# Antibody replacements against a bacterial nucleotidyl transferase domain

The surface this antibody Fv covers is a patch of helices and loops, where hydrophobic side chains and exposed backbone lie among charged residues. It belongs to a bacterial polymerase nucleotidyl transferase domain-containing protein. Every structure and every effect on binding here comes from computation, not experiment.

Target sequence: MKMPRPSTLLKRNRKFIHQLAEKYRVRNPRVFGSIAAGTDTEESDIDILVDETPETTFFKLGGLQIELEERLGVKVDVCTPGDLPEKFRQDVINRAIAI

Starting design: VH: EVQLVQSGAEVKKPGASVKVSCKASGYDIDDFPGHWVRQAPGQGLEWIGYIWPLLDATTYRRKFQGRVTMTADTSTSTVYMELSSLRSEDTAVYYCARLLYGDSAFGYWGQGTLVTVSS VL: DVQVTQSPSSLSASVGDRVTITCRSSQSVSFPGVSPDASWYLHKPGKAPQLLIYETSNRASGVPDRFSGSGSGTDFTLTISSLQPEDFATYYCQQLSFPVWTFGQGTKVEIK

Folding the sequences together gives this model.
């Protein structure tokens, strides 16, 4: 029995991801990377972009990432716009797929 | 076997719109973005954008934003590309394409649809 | 925007010749979850493009052994070890610099 592709896991868990974004005080969860490119496989990570709020801390971002990984069963990388390479930052923000 | 079959050739006047269809078989169009690529006479291949029905997502090359709309009908396994405000430089063969699984290369192509824009 | 440039733009060669086409991007794009690979296509008038090489060096199904790909970073190469009459065509490289699929301008290979 194969695990679902991360893109399918994302679709199935949209509400949970939004609930966690609210819990950890981040906004606008989106995906980028292989899911956004449509190239994901069963072995792919989930790359999530979130917007900071004044309440955002490194610890909260780490907690969000861990809890997403525990629920989804795949590796999740949580980033903010500031974590993205500057040369591509705006293009990624403009093209990431809303969760 | 994956197959992509496109609608027939179109002749349009400047300022009009054209809508090209691409019927897919051998896979579920929810599972893969539908891409569009064109080639104008004497020019190279030019990527236009994609639609991914699973995620309700579209991505268009910046030069086409505002003029292109991609839609999908999963019940008929068909994706569409509509290009508006046509100009003579939009004369081209338009291809739908799908990526190889897990890769950024286009492994599957439609037969192409010639769109001619003439005054 | 990343630009992808092929060299040469055209060439003339005889059957049996070794042909090398290069593809260079204006910058190496390393983006999380997206690998900087190249793919290569053969395109003849009136036909859809045909994938030859994906992921820099893998031959697509049914592609003859005379086609090979190599490279990394910003520089990629397609080699045809022994040119055949059916190989006259325009060849395109393509890279994904998320979120844009970018093709090179093409290389026309003429047999003669």
């Amino acid at each position: 029995m194969k695990m679902p592709r991360p893109s399918t896991l994302l679709k199935r868990n949209r509400k949970f991801i939004h609930q966690l974004a609210e819990k950890y005080r981040v906004r606008n969860p989106r995906v980028f990377g292989s899911i956004a490119a449509g190239t994901d496989t069963e072995e792919s990570d989930i790359d999530i972009l979130v917007d900071e709020t004044p309440e955002t801390t490194f610890f909260k971002l780490g907690g969000l990432q861990i809890e997403l990984e525990e629920r989804l069963g795949v590796k999740v990388d949580v980033c903010t716009p500031g974590d993205l390479p500057e040369k591509f930052r705006q293009d990624v923000i403009n093209r990431a797929i809303a969760i | 076997e994956v197959q992509l079959v496109q609608s027939g050739a179109e002749v349009k006047k400047p300022g009009a719109s054209v809508k090209v269809s691409c019927k897919a078989s051998g896979y579920d169009i929810d599972d893969f973005p539908g891409h569009w690529v064109r080639q104008a006479p004497g020019q190279g291949l030019e990527w236009i954008g994609y639609i991914w029905p699973l995620l309700d997502a579209t991505t268009y090359r910046r030069k086409f934003q505002g003029r292109v709309t991609m839609t999908a009908d999963t019940s008929t396994s068909t994706v569409y590309m509509e290009l508006s405000s046509l100009r003579s430089e939009d004369t081209a063969v338009y291809y739908c394409a799908r990526l190889l699984y897990g890769d950024s290369a286009f492994g599957y192509w439609g037969q192409g649809t010639l769109v001619t824009v003439s005054s | 925007d990343v630009q992808v440039t092929q060299s040469p733009s055209s060439l003339s060669a005889s059957v049996g010749d070794r042909v090398t086409i290069t593809c260079r991007s204006s910058q190496s794009v390393s983006f999380p979850g997206v690998s900087p690979d190249a793919s290569w296509y053969l395109h003849k008038p009136g036909k859809a493009p045909q994938l030859l090489i994906y992921e820099t060096s893998n031959r697509a199904s049914g592609v003859p052994d005379r086609f090979s790909g190599s490279g990394s970073g910003t520089d990629f190469t397609l080699t045809i070890s022994s040119l055949q009459p059916e190989d006259f065509a325009t060849y395109y490289c393509q890279q994904l610099s998320f979120p844009v699929w970018t093709f090179g301008q093409g290389t026309k290979v003429e047999i003669k």

Binder residues are marked VH or VL, and unmarked residues are the target's. Numbering is sequential along each chain. Each trial is compared with the working design, the best so far, and its replacements carry forward only where stated.

## Trial 1: VH Y50K, VL P32A

If I introduce VH Y50K and VL P32A, does binding go down?

Prediction: No, it holds about steady. In CDR-H2, lysine keeps the tyrosine's hydrogen bond to the A36 backbone, while in CDR-L1 alanine rests against F32. VH D56 loses its salt bridges to K11 and R14 without evident net cost.

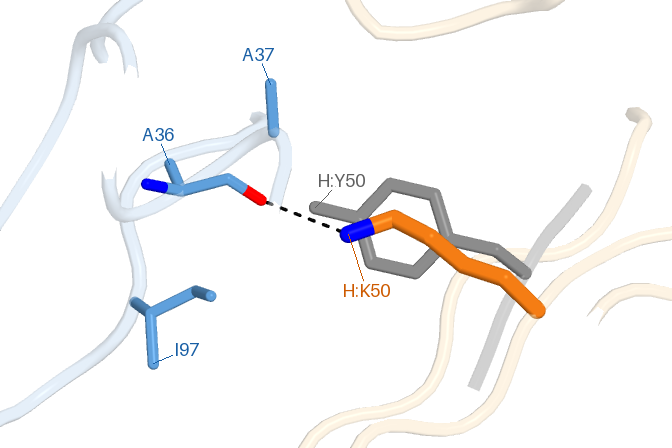
VH Y50K near A36 and A37, with the old side chain gray, the new one orange and target residues blue. These views use one predicted model apiece and draw its polar contacts as dashes; only those that persist from model to model count as bonds in the text.

## Trial 2: VH L54D, VH L55W, VL G33L

Do VH L54D, VH L55W and VL G33L improve complementarity?

Prediction: No, binding worsens. Aspartate pairs with K11, tryptophan spreads over S7, L10, R14 and I97, and leucine reaches F32. However, the original VH leucines' backbone hydrogen bonds and the VH D56 salt bridges disappear, which may outweigh these gains.

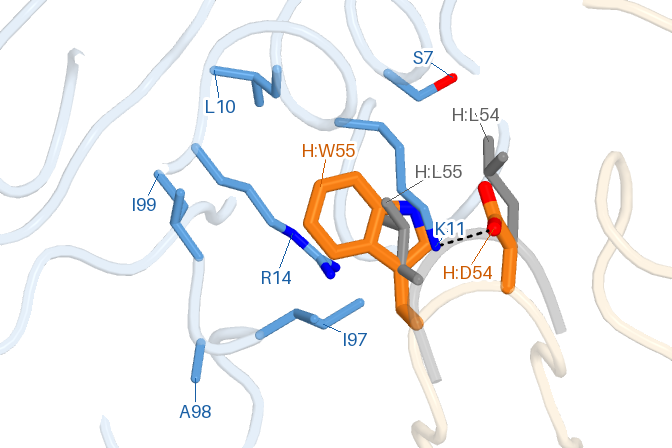
VH L55W and VH L54D beside L10, K11, R14 and I97.

## Trial 3: VH W52Y, VH L54Y

Are VH W52Y and VH L54Y bad news for binding?

Prediction: Yes, binding suffers badly. The original tryptophan lies against S7, I35 and G38, and the leucine against S7 and K11. With two tyrosines, no reliable pose emerges, so contacts cannot show which is responsible.

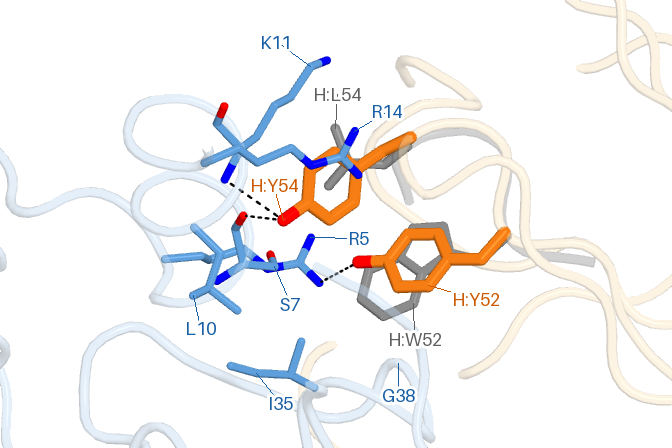
VH W52Y and VH L54Y with S7, K11, I35 and G38.

## Trial 4: VH D56W, VL F31W, VL G33Y

Do VH D56W, VL F31W and VL G33Y impair binding?

Prediction: Yes, binding is impaired. VL W31 keeps the phenylalanine's contacts with F32 and V92, and VL Y33 also meets F32. VH W56 merely grazes R14 where aspartate made two salt bridges, so the added aromatic bulk may be a poor exchange for polar contacts.

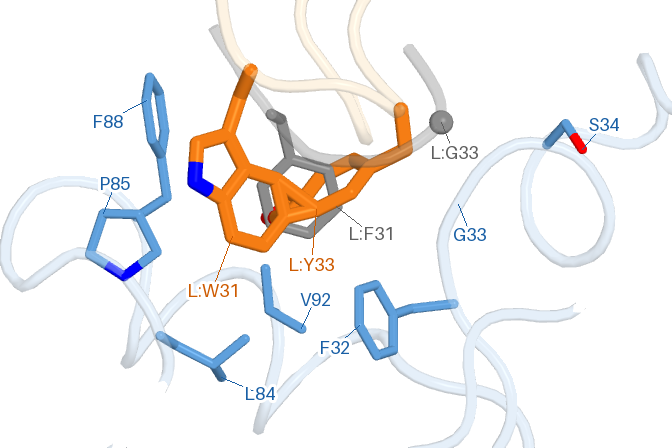
VL F31W and VL G33Y near F32, F88 and V92.

## Trial 5: VH P33E, VL F31L, VL S97M

Would VH P33E, VL F31L and VL S97M tighten or loosen the grip?

Prediction: Loosen it, considerably. Glutamate adds a hydrogen bond to the G38 backbone, but VL L31 touches F88 instead of F32 and V92, and methionine finds no lasting partner. VH D56 also loses K11. No single change clearly explains so large a drop.

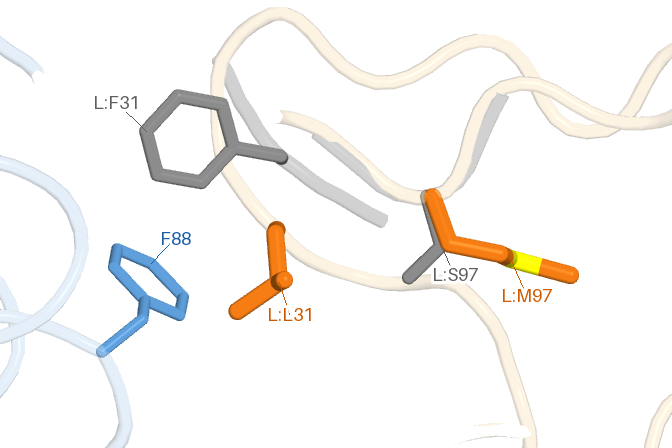
VL F31L and VL S97M near F88, with the old binder laid onto the new pose.

## Trial 6: VH W52Y, VL V100E

If I introduce VH W52Y and VL V100E, does binding go down?

Prediction: No, it goes up, and both join the working design. Tyrosine gives up S7 and I35 but keeps G38 and hydrogen-bonds to R5. Nearby, VH L55 reaches I35, and VH D30 takes over the K11 salt bridge from VH D56. VL position 100 has no stable target contact before or after, though an indirect contribution remains possible.

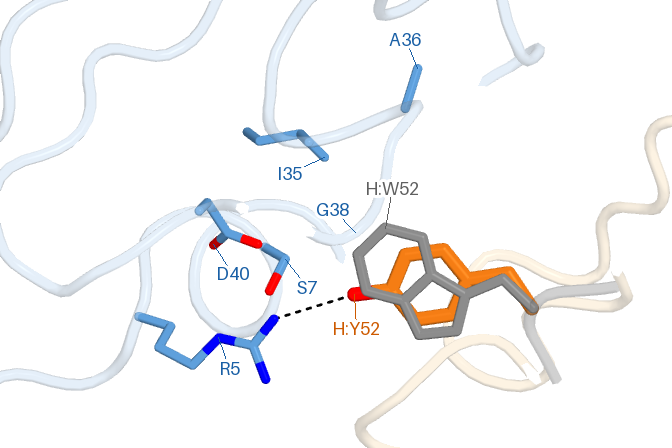
VH W52Y among R5, S7, I35 and G38.

## Trial 7: VH Y52E, VH L99N, VL G33Q

Do VH Y52E, VH L99N and VL G33Q improve the fit?

Prediction: No, binding worsens. The antibody adopts a different pose, in which VH position 52 leaves R5 and G38 for T57 and a salt bridge with K60. Asparagine and glutamine lose even the marginal contacts of their predecessors.

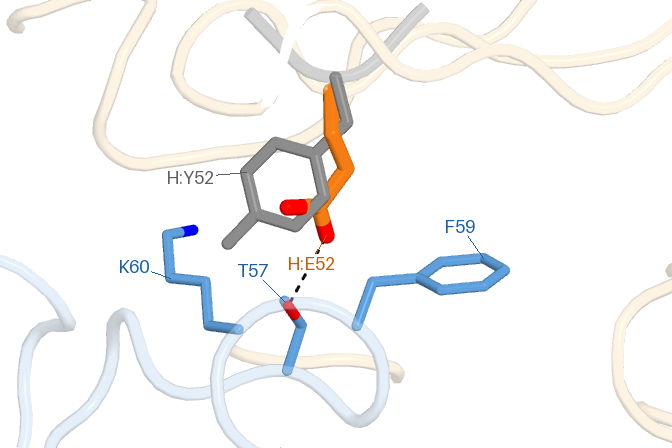
VH Y52E near T57 and K60, with the old binder laid onto the new pose.

## Trial 8: VH L99R, VL E100L

Do VH L99R and VL E100L spell trouble?

Prediction: Yes, binding suffers severely, and the pose becomes uncertain. VH L99 in CDR-H3 only skims A37, G38 and T39, and VL E100 has no stable target partner. A long, charged arginine may be hard to accommodate, but the contacts do not establish this.

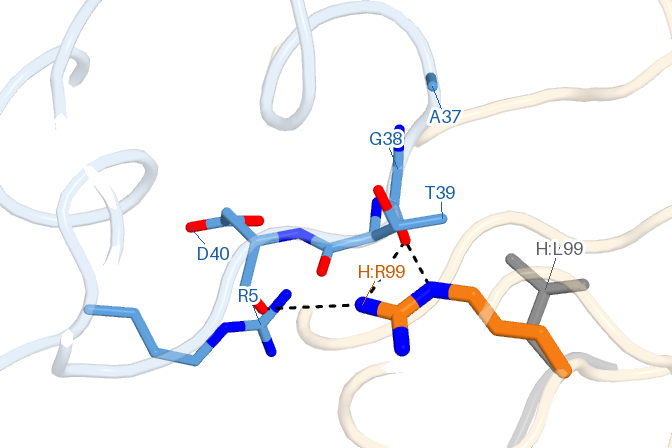
VH L99R with A37, G38 and T39.

## Trial 9: VH Y50K, VH L54Y, VH Y101F

Do VH Y50K, VH L54Y and VH Y101F impair binding?

Prediction: Yes, greatly, leaving no dependable pose. The original residues engage A36, S7, K11 and E42, among others, and phenylalanine lacks tyrosine's hydrogen-bonding hydroxyl. VH L54Y also appears in trial 3, suggesting that its ring fits poorly beside S7 and K11, though neither trial isolates it.

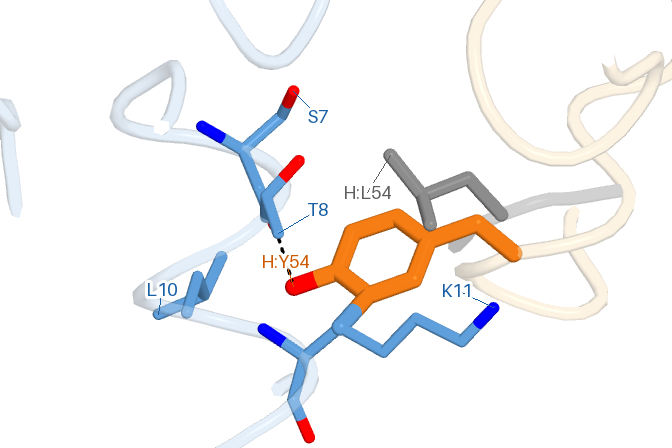
VH L54Y with S7, T8, L10 and K11.

## Trial 10: VH L55E, VL P99E

Would VH L55E and VL P99E tighten or loosen the grip?

Prediction: Loosen it sharply, with no trustworthy placement on the target. The leucine sits against I35 and I97, and the CDR-L3 proline against R95. Burying a carboxylate beside two isoleucines is plausibly costly, even with R14 nearby.

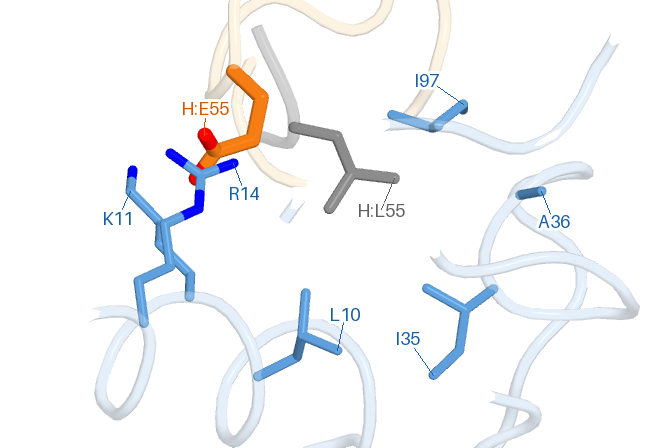
VH L55E near R14, I35 and I97, with the variant laid onto the earlier pose.

## Trial 11: VH Y52R, VH S104R

If I introduce VH Y52R and VH S104R, does binding go down?

Prediction: Yes, it drops. VH R52 gains a salt bridge to D40 and a hydrogen bond to the I35 backbone, but puts positive charge beside R5, the tyrosine's former partner. That repulsion and lost salt bridges to K11 and R14 may dominate. VH position 104 still just brushes T39.

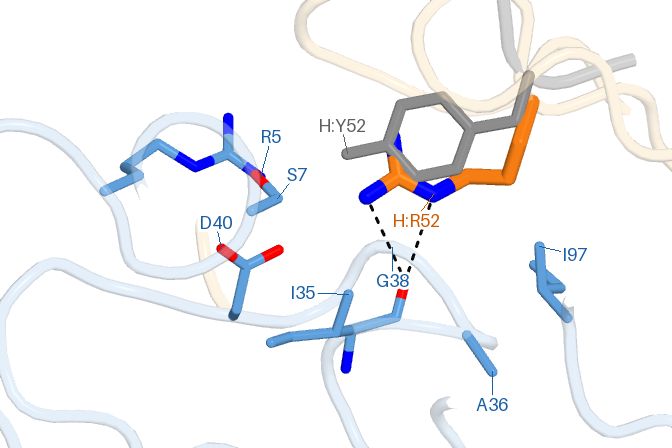
VH Y52R among R5, I35 and D40.

## Trial 12: VH D31Q, VL W101L

Do VH D31Q and VL W101L improve complementarity?

Prediction: No, binding is essentially unchanged. Glutamine in CDR-H1 keeps the backbone hydrogen bond to R5 and adds a hydrogen bond to T8, while leucine loses the tryptophan's contact with A37. Gains and losses may cancel.

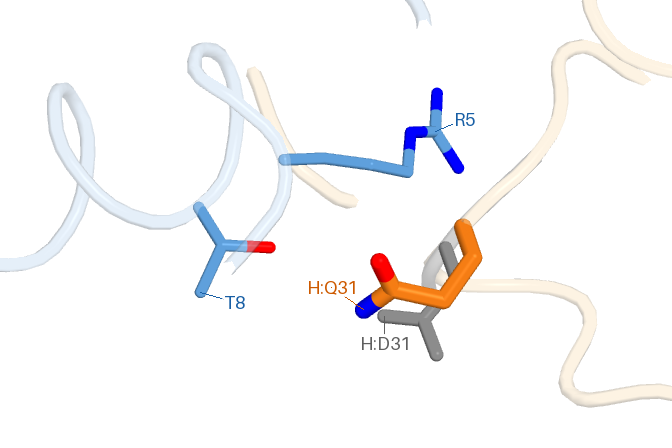
VH D31Q beside R5 and T8.

## Trial 13: VH L55F, VL L96Y

Are VH L55F and VL L96Y bad news for binding?

Prediction: No, binding rises, and the working design takes both. Phenylalanine retains I35 and I97, although the backbone hydrogen bond to R14 goes. Tyrosine settles against A37, which leucine hardly reached. The larger rings probably fill space better, and new R95 contacts from VH T59 and VH Y60 may help.

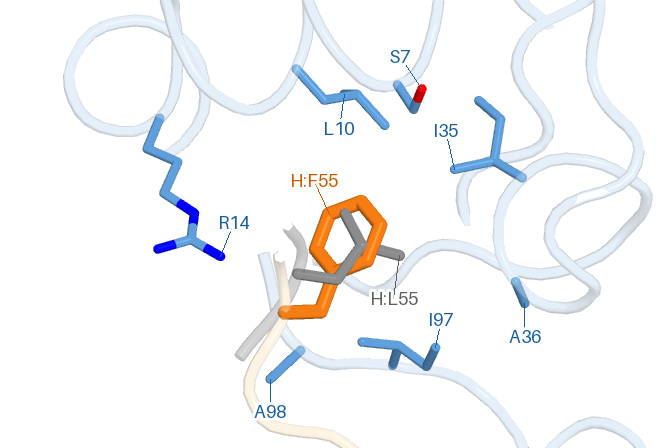
VH L55F near L10, I35 and I97.

## Trial 14: VH P33A, VH Y52W, VH D103S

Do VH P33A, VH Y52W and VH D103S impair binding?

Prediction: No, it stays about the same. Alanine loses the proline's contact with G38. VH Y52, which by now rests only on G38, gives way to a ring that also covers S7, I35 and I97, perhaps compensating. VH position 103 remains peripheral.

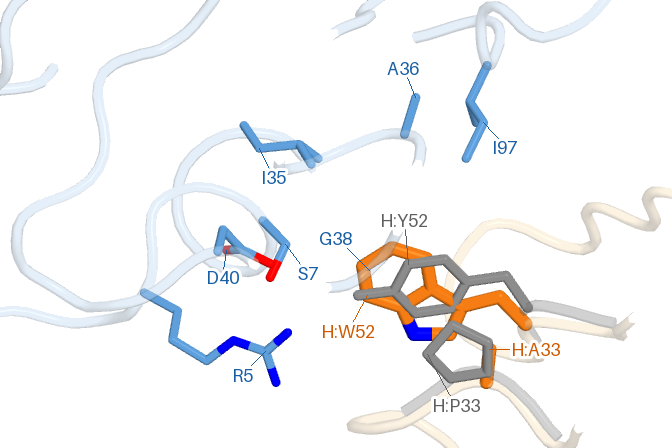
VH Y52W and VH P33A near S7, I35, G38 and I97.

## Trial 15: VH D31Y, VH S104I

Would VH D31Y and VH S104I tighten or loosen the grip?

Prediction: Loosen it. Neither larger side chain adds a contact: tyrosine keeps the backbone hydrogen bond to R5, and isoleucine only grazes T39. The cost may be indirect, since VL Y96 loses A37 and VL F98 loses R95.

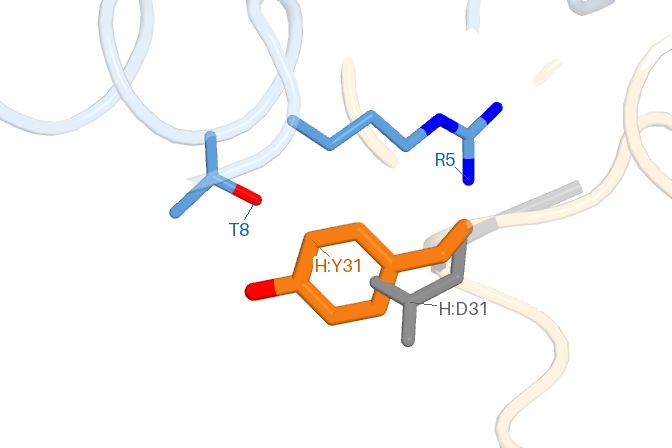
VH D31Y beside R5 and T8.

## Trial 16: VL V29I, VL P32K, VL P99L

If I introduce VL V29I, VL P32K and VL P99L, does binding go down?

Prediction: No, it goes up, and all three enter the working design. Isoleucine reaches F88, which the shorter valine missed. Lysine trades proline's packing against P85 and F88 for salt bridges with D47 and D77. Leucine leaves D91, covers A36, A37 and R95, and makes a backbone hydrogen bond to R95, as does VL F98. Removing proline frees a backbone NH and may let CDR-L3 settle closer, but any of the three could contribute.

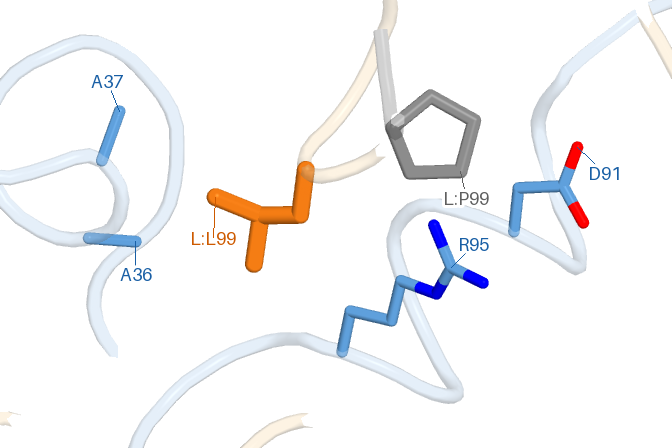
VL P99L among A36, A37, D91 and R95.

## Trial 17: VH F55L, VL F31S

Do VH F55L and VL F31S improve the fit?

Prediction: No, binding is about unchanged. Leucine keeps I35 and I97, trades S7 and L10 for V31, and regains its backbone hydrogen bond to R14. Serine gives up the ring's packing against F32, P85 and F88. Restored salt bridges to K11 and R14 may offset that loss.

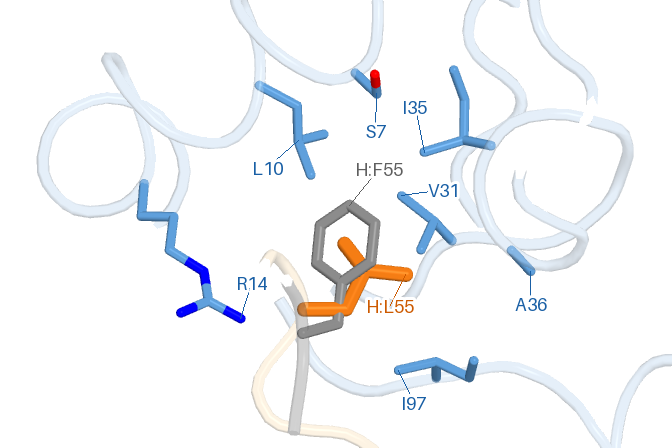
VH F55L near R14, V31, I35 and I97.

## What does this target want from a binder?

The best design overall comes from trial 16 and is predicted to bind far better than the start. It carries VH W52Y and VH L55F, together with VL V29I, VL P32K, VL L96Y, VL P99L and VL V100E.

Final design: VH: EVQLVQSGAEVKKPGASVKVSCKASGYDIDDFPGHWVRQAPGQGLEWIGYIYPLFDATTYRRKFQGRVTMTADTSTSTVYMELSSLRSEDTAVYYCARLLYGDSAFGYWGQGTLVTVSS VL: DVQVTQSPSSLSASVGDRVTITCRSSQSISFKGVSPDASWYLHKPGKAPQLLIYETSNRASGVPDRFSGSGSGTDFTLTISSLQPEDFATYYCQQYSFLEWTFGQGTKVEIK

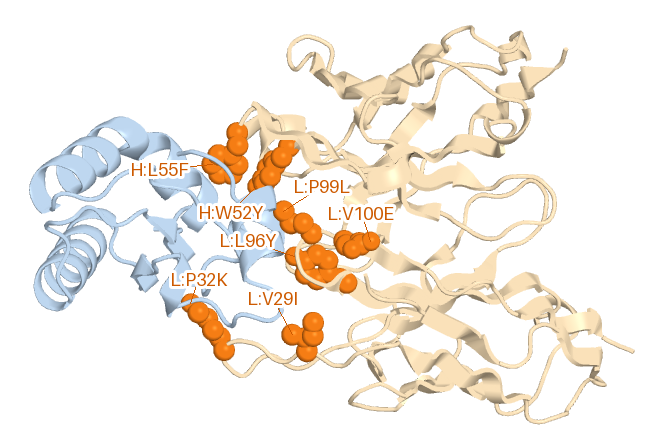
The final complex, with the target pale blue, the binder pale orange and side chains that differ from the start as orange spheres.

In VH, the predictions favor an uncharged packing surface on CDR-H2: tyrosine or tryptophan at 52 over G38, leucine at 54 against S7 and K11, and phenylalanine or leucine at 55 against I35 and I97. Hydrogen bonds surround it, from the VH D31 backbone to R5, VH Y50 to A36 and VH Y101 to E42.

In VL, they favor hydrophobic or aromatic side chains at 29, 96, 98 and 99, covering F88, A36, A37, V92 and R95, with lysine at 32 facing D47 and D77.

They disfavor designs with charge at VH 52 or 55, tyrosine at VH 54, polar replacements at VH 99 or extra bulk at VH 104. Because the replacements come in groups, these preferences are inferences about each position. A new salt bridge does not by itself ensure better predicted binding, so weigh it against the contacts it displaces.